Antibody Fv design against Orenia hemerythrin

The target is hemerythrin from Orenia, possibly a single domain of it: MFIKWADDFNIGIELIDRQHQEIFRQTNNFLKKLEKNKDNREKSTETVEHLFYFLSDYFVTHFNDEEELQLKYKYPKYERHKEIHQNFIRKINKIKYEFFDEEESIDELVEIITDKIMEWLINHIAEEDTKISEYIKTHDIK

The starting Fv, numbered sequentially along each chain (H: is heavy, L: is light, and target residues have no prefix): VH: QVQLQQSGPELVRPGVSVKISCKGSGYTFTDLIMHWVKQSHAESLEWIGVIIPSFDYINYNQKFKDKATMTVDISSSTAYLELARLTSEDSAIYYCARPRGANGAFAYWGQGTLVTVSS VL: DIVMTQTPKFLLVSAGDKVTITCKASQSIDQFITWYQQKPGQSPKLLIYYASKRHTGVPDRFTGSGYGTDFTFTISTVQAEDLAVYFCQQVLMTPYTFGGGTKVEIK

This is the structural model for those sequences.
Amino acid sequence: MFIKWADDFNIGIELIDRQHQEIFRQTNNFLKKLEKNKDNREKSTETVEHLFYFLSDYFVTHFNDEEELQLKYKYPKYERHKEIHQNFIRKINKIKYEFFDEEESIDELVEIITDKIMEWLINHIAEEDTKISEYIKTHDIK
Amino acid sequence: QVQLQQSGPELVRPGVSVKISCKGSGYTFTDLIMHWVKQSHAESLEWIGVIIPSFDYINYNQKFKDKATMTVDISSSTAYLELARLTSEDSAIYYCARPRGANGAFAYWGQGTLVTVSS
Amino acid sequence: DIVMTQTPKFLLVSAGDKVTITCKASQSIDQFITWYQQKPGQSPKLLIYYASKRHTGVPDRFTGSGYGTDFTFTISTVQAEDLAVYFCQQVLMTPYTFGGGTKVEIK
Repeated sequence: MFIKWADDFNIGIELIDRQHQEIFRQTNNFLKKLEKNKDNREKSTETVEHLFYFLSDYFVTHFNDEEELQLKYKYPKYERHKEIHQNFIRKINKIKYEFFDEEESIDELVEIITDKIMEWLINHIAEEDTKISEYIKTHDIK
Repeated sequence: QVQLQQSGPELVRPGVSVKISCKGSGYTFTDLIMHWVKQSHAESLEWIGVIIPSFDYINYNQKFKDKATMTVDISSSTAYLELARLTSEDSAIYYCARPRGANGAFAYWGQGTLVTVSS
Repeated sequence: DIVMTQTPKFLLVSAGDKVTITCKASQSIDQFITWYQQKPGQSPKLLIYYASKRHTGVPDRFTGSGYGTDFTFTISTVQAEDLAVYFCQQVLMTPYTFGGGTKVEIK
């Protein structure tokens, strides 16, 4: 299973677009590894564990870069956007913790990645990140 | 039986670099997630960063971005921390550490490497 | 960065006393706090994770509690071997910041 990047997800800020694409690329790379290792439960579990460590850390880095950009251009909804980011980081870390407290099937973990993490990201880009790009273009301070 | 064995103490002059090693043993998965922590005084612990080799991913605490370089040699199960342009403020004990499972808590710590920068 | 304010900095207690250490986070970290013990000359050792979960082999006298910004670590009946510095750490968002430490001495 692959999570398809669409050109419509680009918001027009090179750093941020590159980071969004990297999340897709790395997620797809590990979905391939997970399928390859589906007959080895220990190895599949470690593959998913490492993906969640990467996602939880990389999203923080990504959100920090977005928030720095918002501060640079004095984006008026900075505090609200930061709160959205923090809530998502809490969600990822809660999922990460719960994975090891319960016997989750690999199929359930794939559904969590696609339906709770990557779908959130796609919707966040469309609904929130594009507004940052639009604001910067109309308020470009020289 | 996870064990992290660090290289021995370093006494160095200001301006040079030092490279600390952390060799892992006692686990079946060779892909190393490794954190590094600085202890300047008994009550001062600072997170330096994390390296996740399977993703070609490194994240530095911004405070250490221009000071520290983390690398890993997968074949020898060894993580490295290099500290550049040392000053007296870099004198500290440096630890490698890694979590057990997904809980984010550092269950395994190296014994520490004392770095002393002489004036 | 999330600031972890740990109090008190120093405790001098008798064997058998109850020890209480608090950490306050500068923003909510839910339950993503970890507690370590560092005895003299040793590396930190994990005691409590996810605010209240004891690591394997940790005695029942060590407990943790809290949610959001305010967290408590307790030694119900302190023993001589509990002489150490205790640290909290938030593990929600990088950089994974530590509290300033609490030195516990037994008289």

All structures and binding effects here are computational predictions, with no experimental measurements behind them.

Trial 1 makes H:Thr28Ile in CDR-H1, where the threonine hydrogen-bonds to Glu42. The modelled interface holds level, and the starting design remains the running best. Isoleucine has no hydroxyl and makes no lasting contact, so that bond seems dispensable.

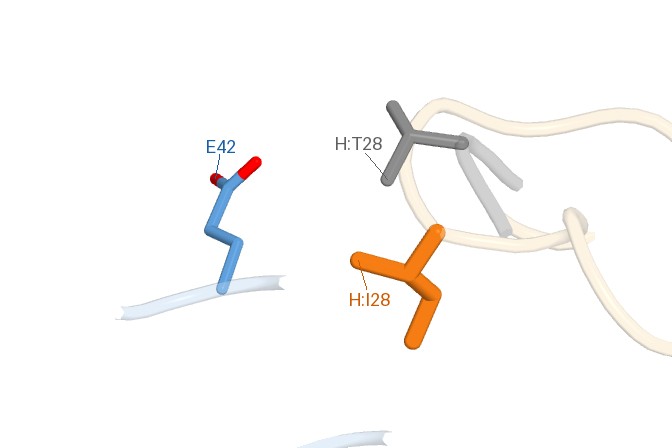
H:Thr28Ile near Glu42, with the old side chain in gray, the new one in orange and target residues in blue. Only one of the repeated predictions is pictured each time, with dashes for its possible hydrogen bonds; a bond that most other predictions lack is treated as absent in the text.

Trial 2 tests H:Ile52Thr in CDR-H2, replacing a side chain that rests against Tyr53 and Phe54. The mutation is predicted to diminish binding and is dropped. Threonine reaches only Tyr53, and this aromatic patch probably prefers the larger, fully nonpolar residue.

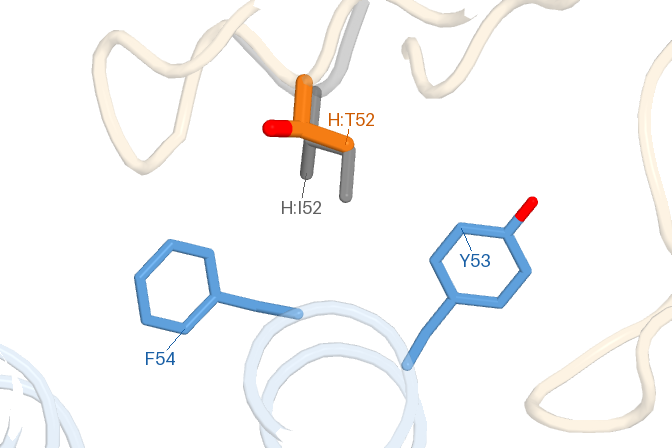
H:Ile52Thr beside Tyr53 and Phe54.

In trial 3, L:Leu92Asn replaces a CDR-L3 leucine nestled against Ile89, Arg90 and Asn93. The modelled interface deteriorates, so leucine stays. Asparagine forms side-chain and backbone hydrogen bonds with Asn93, but these apparently cannot make up for the lost packing.

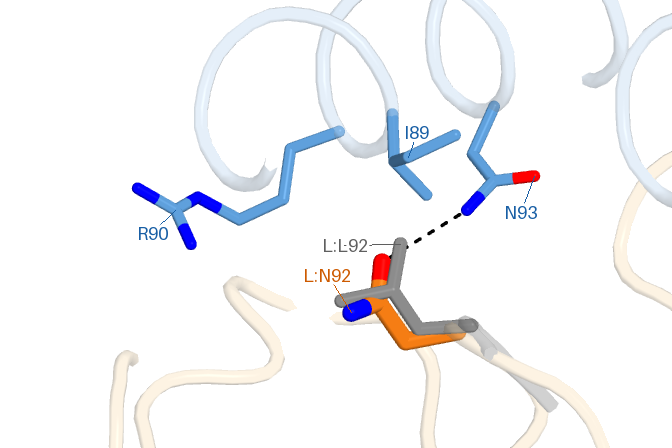
L:Leu92Asn among Ile89, Arg90 and Asn93.

Trial 4 introduces H:Ala105Asp at a CDR-H3 position with no stable target contact. The modelled interface improves, and this becomes the running best. The aspartate lies against Tyr97 and hydrogen-bonds to it, while H:Asn103 and L:Phe32 also pick up that tyrosine. Engaging both its ring and its polar groups likely explains the gain.

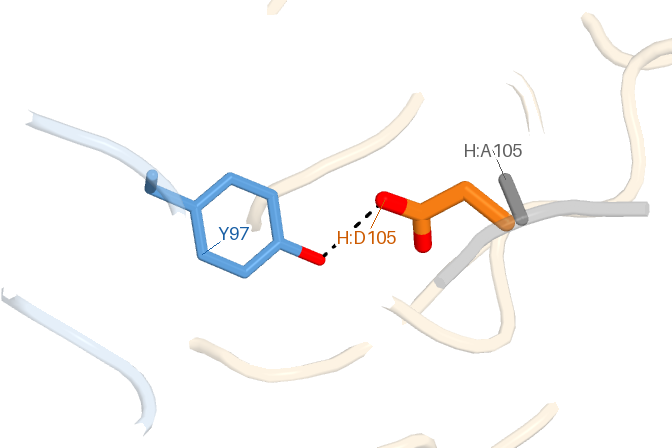
H:Ala105Asp beside Tyr97.

Trial 5 makes L:Tyr50Arg in CDR-L2, where the tyrosine leans on Tyr97. This is predicted to diminish binding sharply and is discarded. Arginine still touches Tyr97 and adds a salt bridge to Asp101, but L:Tyr49 and H:Asp105 lose their packing on Tyr97. The ring at this position may hold that cluster together.

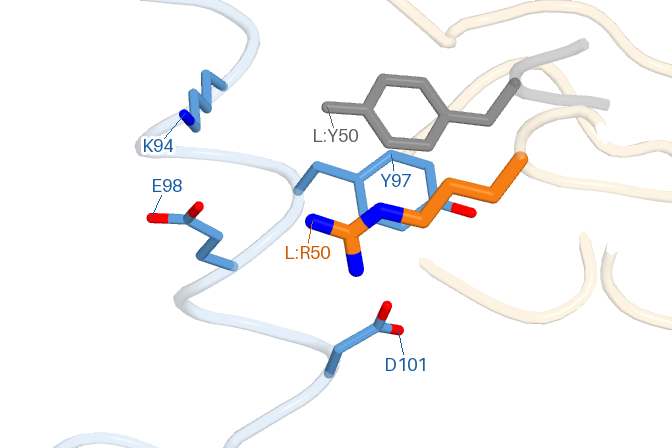
L:Tyr50Arg with Lys94, Tyr97, Glu98 and Asp101.

Trial 6, H:Phe29Gly, removes a CDR-H1 ring that contacts Glu46. Predicted binding is essentially unchanged, and the running best stands. Glycine only grazes Glu46, which suggests that the ring adds little against this acidic edge.

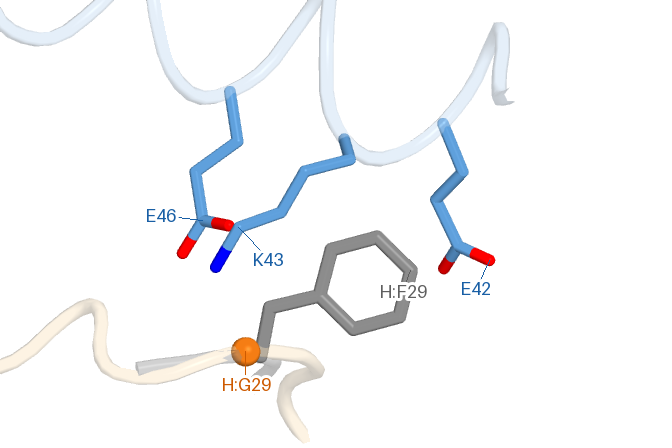
H:Phe29Gly near Glu42, Lys43 and Glu46.

Trial 7 combines H:Phe55Met/H:Tyr57Ile/L:Phe32Leu. In CDR-H2, H:Phe55 sits against Gln26, His50, Leu51 and Phe54, with a backbone hydrogen bond to Gln26, while H:Tyr57 covers Phe54, Asp57 and Tyr58 and hydrogen-bonds to Asp57. In CDR-L1, L:Phe32 spans Arg90, Asn93, Lys94 and Tyr97. The modelled interface deteriorates badly, and the set is rejected. The pose moves: methionine touches His50, Tyr53 and Phe54, isoleucine only Tyr58, and leucine just Asn93 and Tyr97. Aliphatic chains probably cover these surfaces less well than rings, though no single mutation can be blamed.

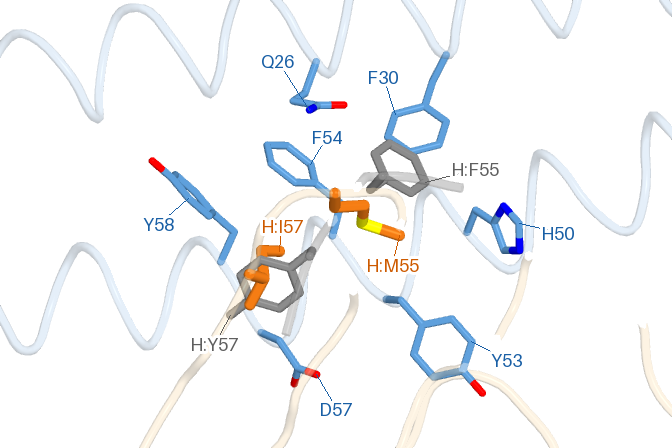
H:Phe55Met/H:Tyr57Ile with Gln26, Phe30, His50, Tyr53, Phe54, Asp57 and Tyr58.

Trial 8 applies H:Phe29Tyr/L:Asp30Ile/L:Tyr50Trp. The original residues respectively touch Glu46, form a salt bridge from CDR-L1 to Arg90, and lie against Tyr97. The combination is predicted to diminish binding severely and is set aside. The Fv cannot be placed reliably on the target, so new contacts are unknown. Losing the charge pair or crowding Tyr97 are both possible causes.

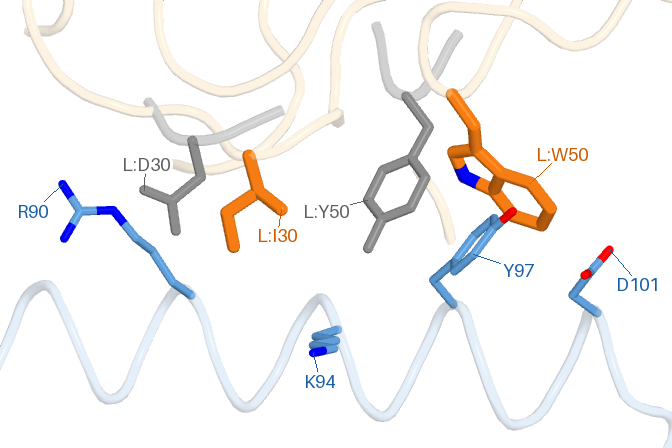
L:Tyr50Trp/L:Asp30Ile with Arg90, Lys94, Tyr97 and Asp101.

Trial 9 makes L:Phe32Gln, changing the ring that spans Arg90, Asn93, Lys94 and Tyr97. The modelled interface deteriorates, and phenylalanine is retained. Glutamine keeps only Tyr97. Like the leucine in trial 7, it misses Arg90 and Lys94, whose long side chains probably suit a broad, flat partner.

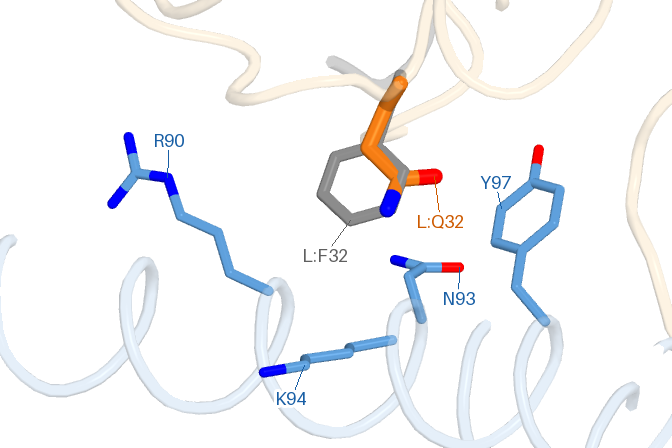
L:Phe32Gln against Arg90, Asn93, Lys94 and Tyr97.

Trial 10 tests H:Ile33Lys/H:Val50Ala/H:Arg100Trp. The CDR-H1 isoleucine contacts His50 and Tyr53, the CDR-H2 valine just brushes Asp57, and the CDR-H3 arginine forms a salt bridge with Asp101. Together the mutations are predicted to diminish binding greatly, and none is kept. Lysine pairs with Glu49 instead of the two rings, alanine and tryptophan find no lasting partner, and H:Phe55 loses Gln26. Uncovering His50 and Tyr53 may be costly, but the effects cannot be separated.

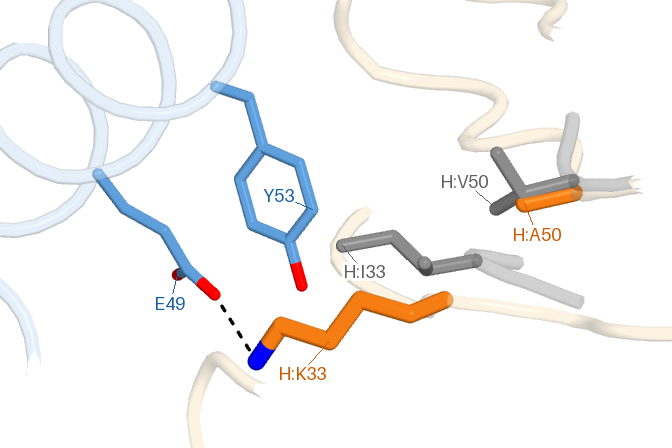
H:Ile33Lys/H:Val50Ala near Glu49 and Tyr53, with the old binder laid onto the new pose.

In trial 11, H:Asn103Arg replaces a CDR-H3 residue lying against Lys96 and Tyr97. The modelled interface improves, giving a new running best that also carries H:Ala105Asp. Arginine keeps the Tyr97 contact and forms a salt bridge with Asp101, while H:Asp105 trades its packing on Tyr97 for a backbone hydrogen bond. The gain could come from the charge pair or from a better-seated loop.

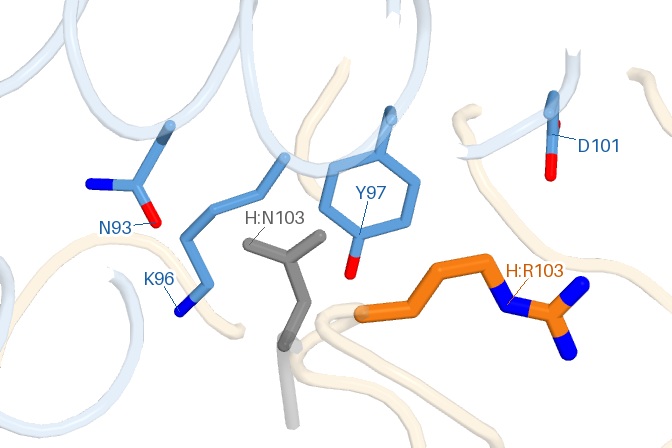
H:Asn103Arg with Asn93, Lys96, Tyr97 and Asp101.

Trial 12 brings together H:Tyr57Asp/H:Ala102Val/L:Tyr49Trp. H:Tyr57 covers Phe54, Asp57 and Tyr58, the CDR-H3 alanine touches Glu49, Lys96 and Phe100, and the framework L:Tyr49 meets Tyr97. The set is predicted to diminish binding and is not adopted. Valine adds Phe52 and Tyr53, and tryptophan adds Asp101. However, H:Asp57 keeps only the Phe54 packing and puts its negative charge near the target's Asp57. That repulsion is a plausible cause, though it is not tested alone.

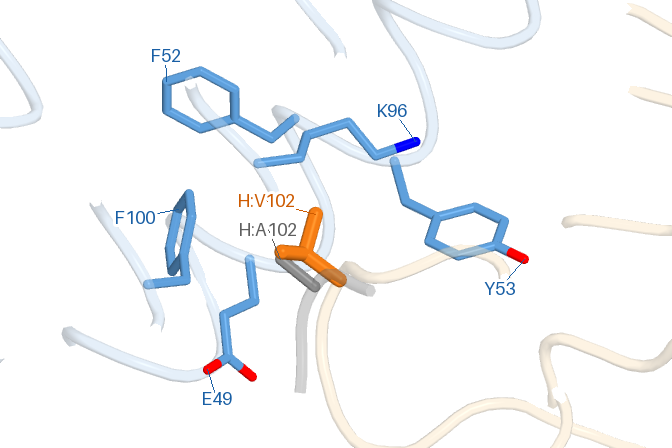
H:Ala102Val among Glu49, Phe52, Tyr53, Lys96 and Phe100.

Trial 13 makes L:Gln27Arg in CDR-L1, where the glutamine skims Gln86. The modelled interface is about the same, so the running best is unchanged. Arginine ends up near the similarly charged Lys82, apparently too peripheral a spot to matter much.

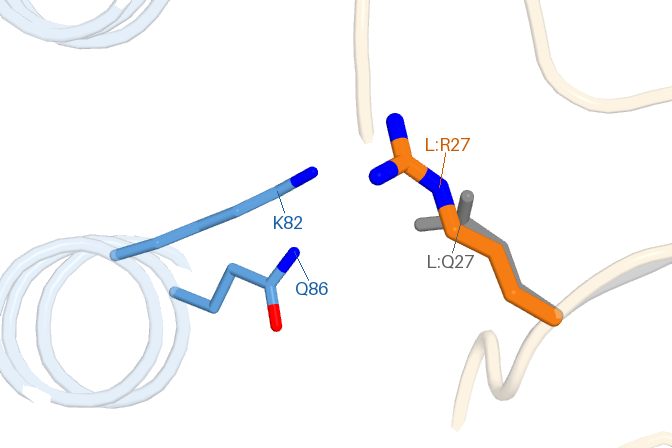
L:Gln27Arg near Lys82 and Gln86.

Trial 14 tests H:Gly104Ser/L:Thr94Ser/L:Tyr96Phe. The CDR-H3 glycine has a backbone hydrogen bond to Tyr97. Both CDR-L3 residues lightly touch Asp57, and the threonine also grazes Val60. The trio is predicted to boost binding and joins the running best. H:Ser104 keeps the backbone bond and adds a hydrogen bond to Lys96, L:Ser94 hydrogen-bonds to Asp57, and L:Phe96 remains marginal. Small hydroxyl groups reaching charged partners may explain the gain, but the credit belongs to the set.

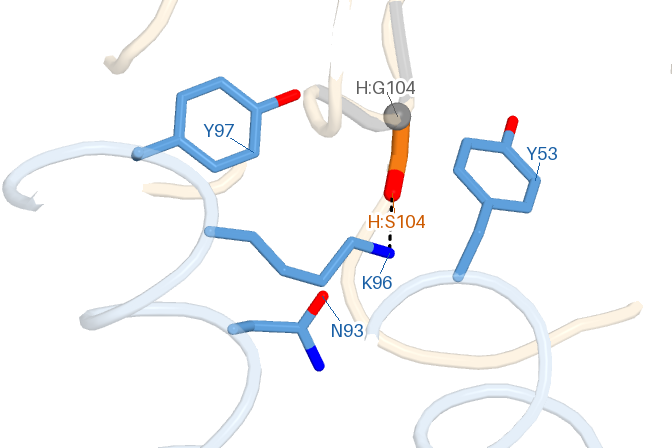
H:Gly104Ser with Tyr53, Asn93, Lys96 and Tyr97.

Trial 15, H:Arg103Val, changes a side chain whose contact in the current running best is with Tyr97. Predicted binding hardly moves, and arginine stays. Valine also rests on Tyr97, so a positive charge seems unnecessary here, and the salt bridge of trial 11 may not be what drives that gain.

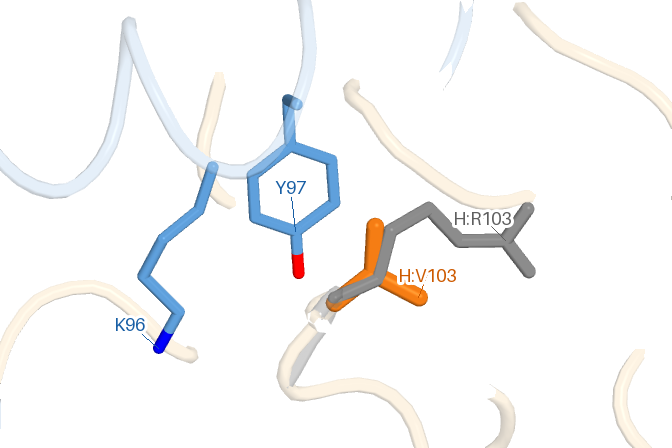
H:Arg103Val beside Lys96 and Tyr97.

Trial 16 makes H:Val50Met, lengthening the residue that brushes Asp57. The modelled interface neither improves nor deteriorates appreciably, and valine is kept. Methionine reaches both Tyr53 and Asp57, and the contacts do not explain why this brings no benefit.

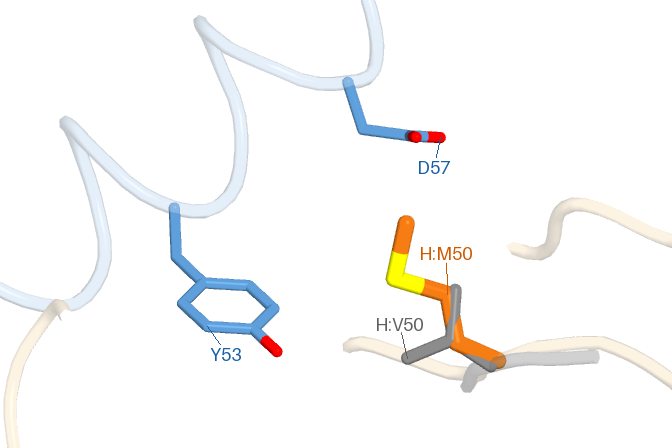
H:Val50Met beside Tyr53 and Asp57.

The overall best is the trial 14 design, carrying H:Asn103Arg/H:Gly104Ser/H:Ala105Asp/L:Thr94Ser/L:Tyr96Phe. Its interface is modelled with confidence, and it is predicted to bind far better than the start: VH: QVQLQQSGPELVRPGVSVKISCKGSGYTFTDLIMHWVKQSHAESLEWIGVIIPSFDYINYNQKFKDKATMTVDISSSTAYLELARLTSEDSAIYYCARPRGARSDFAYWGQGTLVTVSS VL: DIVMTQTPKFLLVSAGDKVTITCKASQSIDQFITWYQQKPGQSPKLLIYYASKRHTGVPDRFTGSGYGTDFTFTISTVQAEDLAVYFCQQVLMSPFTFGGGTKVEIK

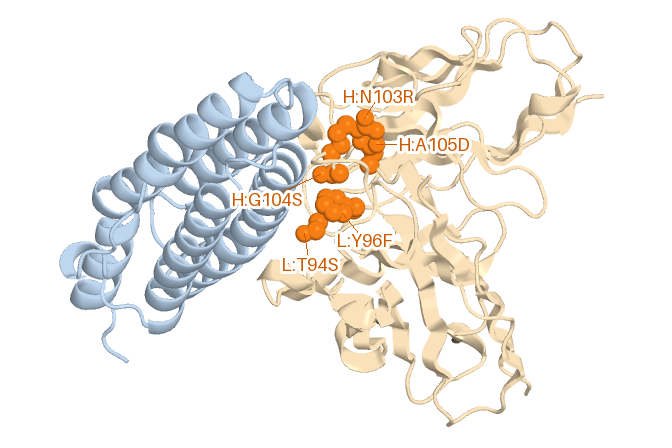
The final complex, with the target in pale blue, the binder in pale orange and the side chains that differ from the start as orange spheres.

The predictions favor a binder that covers two largely helical patches. On the first, around His50, Tyr53, Phe54 and Asp57, they favor nonpolar packing from H:Ile52 and, on the evidence of combined mutations only, H:Ile33, H:Phe55 and H:Tyr57. Asp57 takes hydrogen bonds from the neutral H:Tyr57, H:Asn59 and L:Ser94.

On the second, from Ile89 to Tyr97, they favor leucine at L:92 and aromatic rings at L:32 and L:50, with L:Asp30 paired to Arg90 in the best model. Every predicted gain involves CDR-H3 residues facing Lys96 and Tyr97: aspartate at H:105, arginine or valine at H:103, and serine at H:104 as part of its set. The edge positions H:28, H:29 and L:27 tolerate the single mutations tried.

The predictions argue against trading established nonpolar or aromatic packing for a polar side chain, even one that gains a hydrogen bond or salt bridge. More tentatively, they argue against removing several rings at once or placing an acid next to the target's Asp57.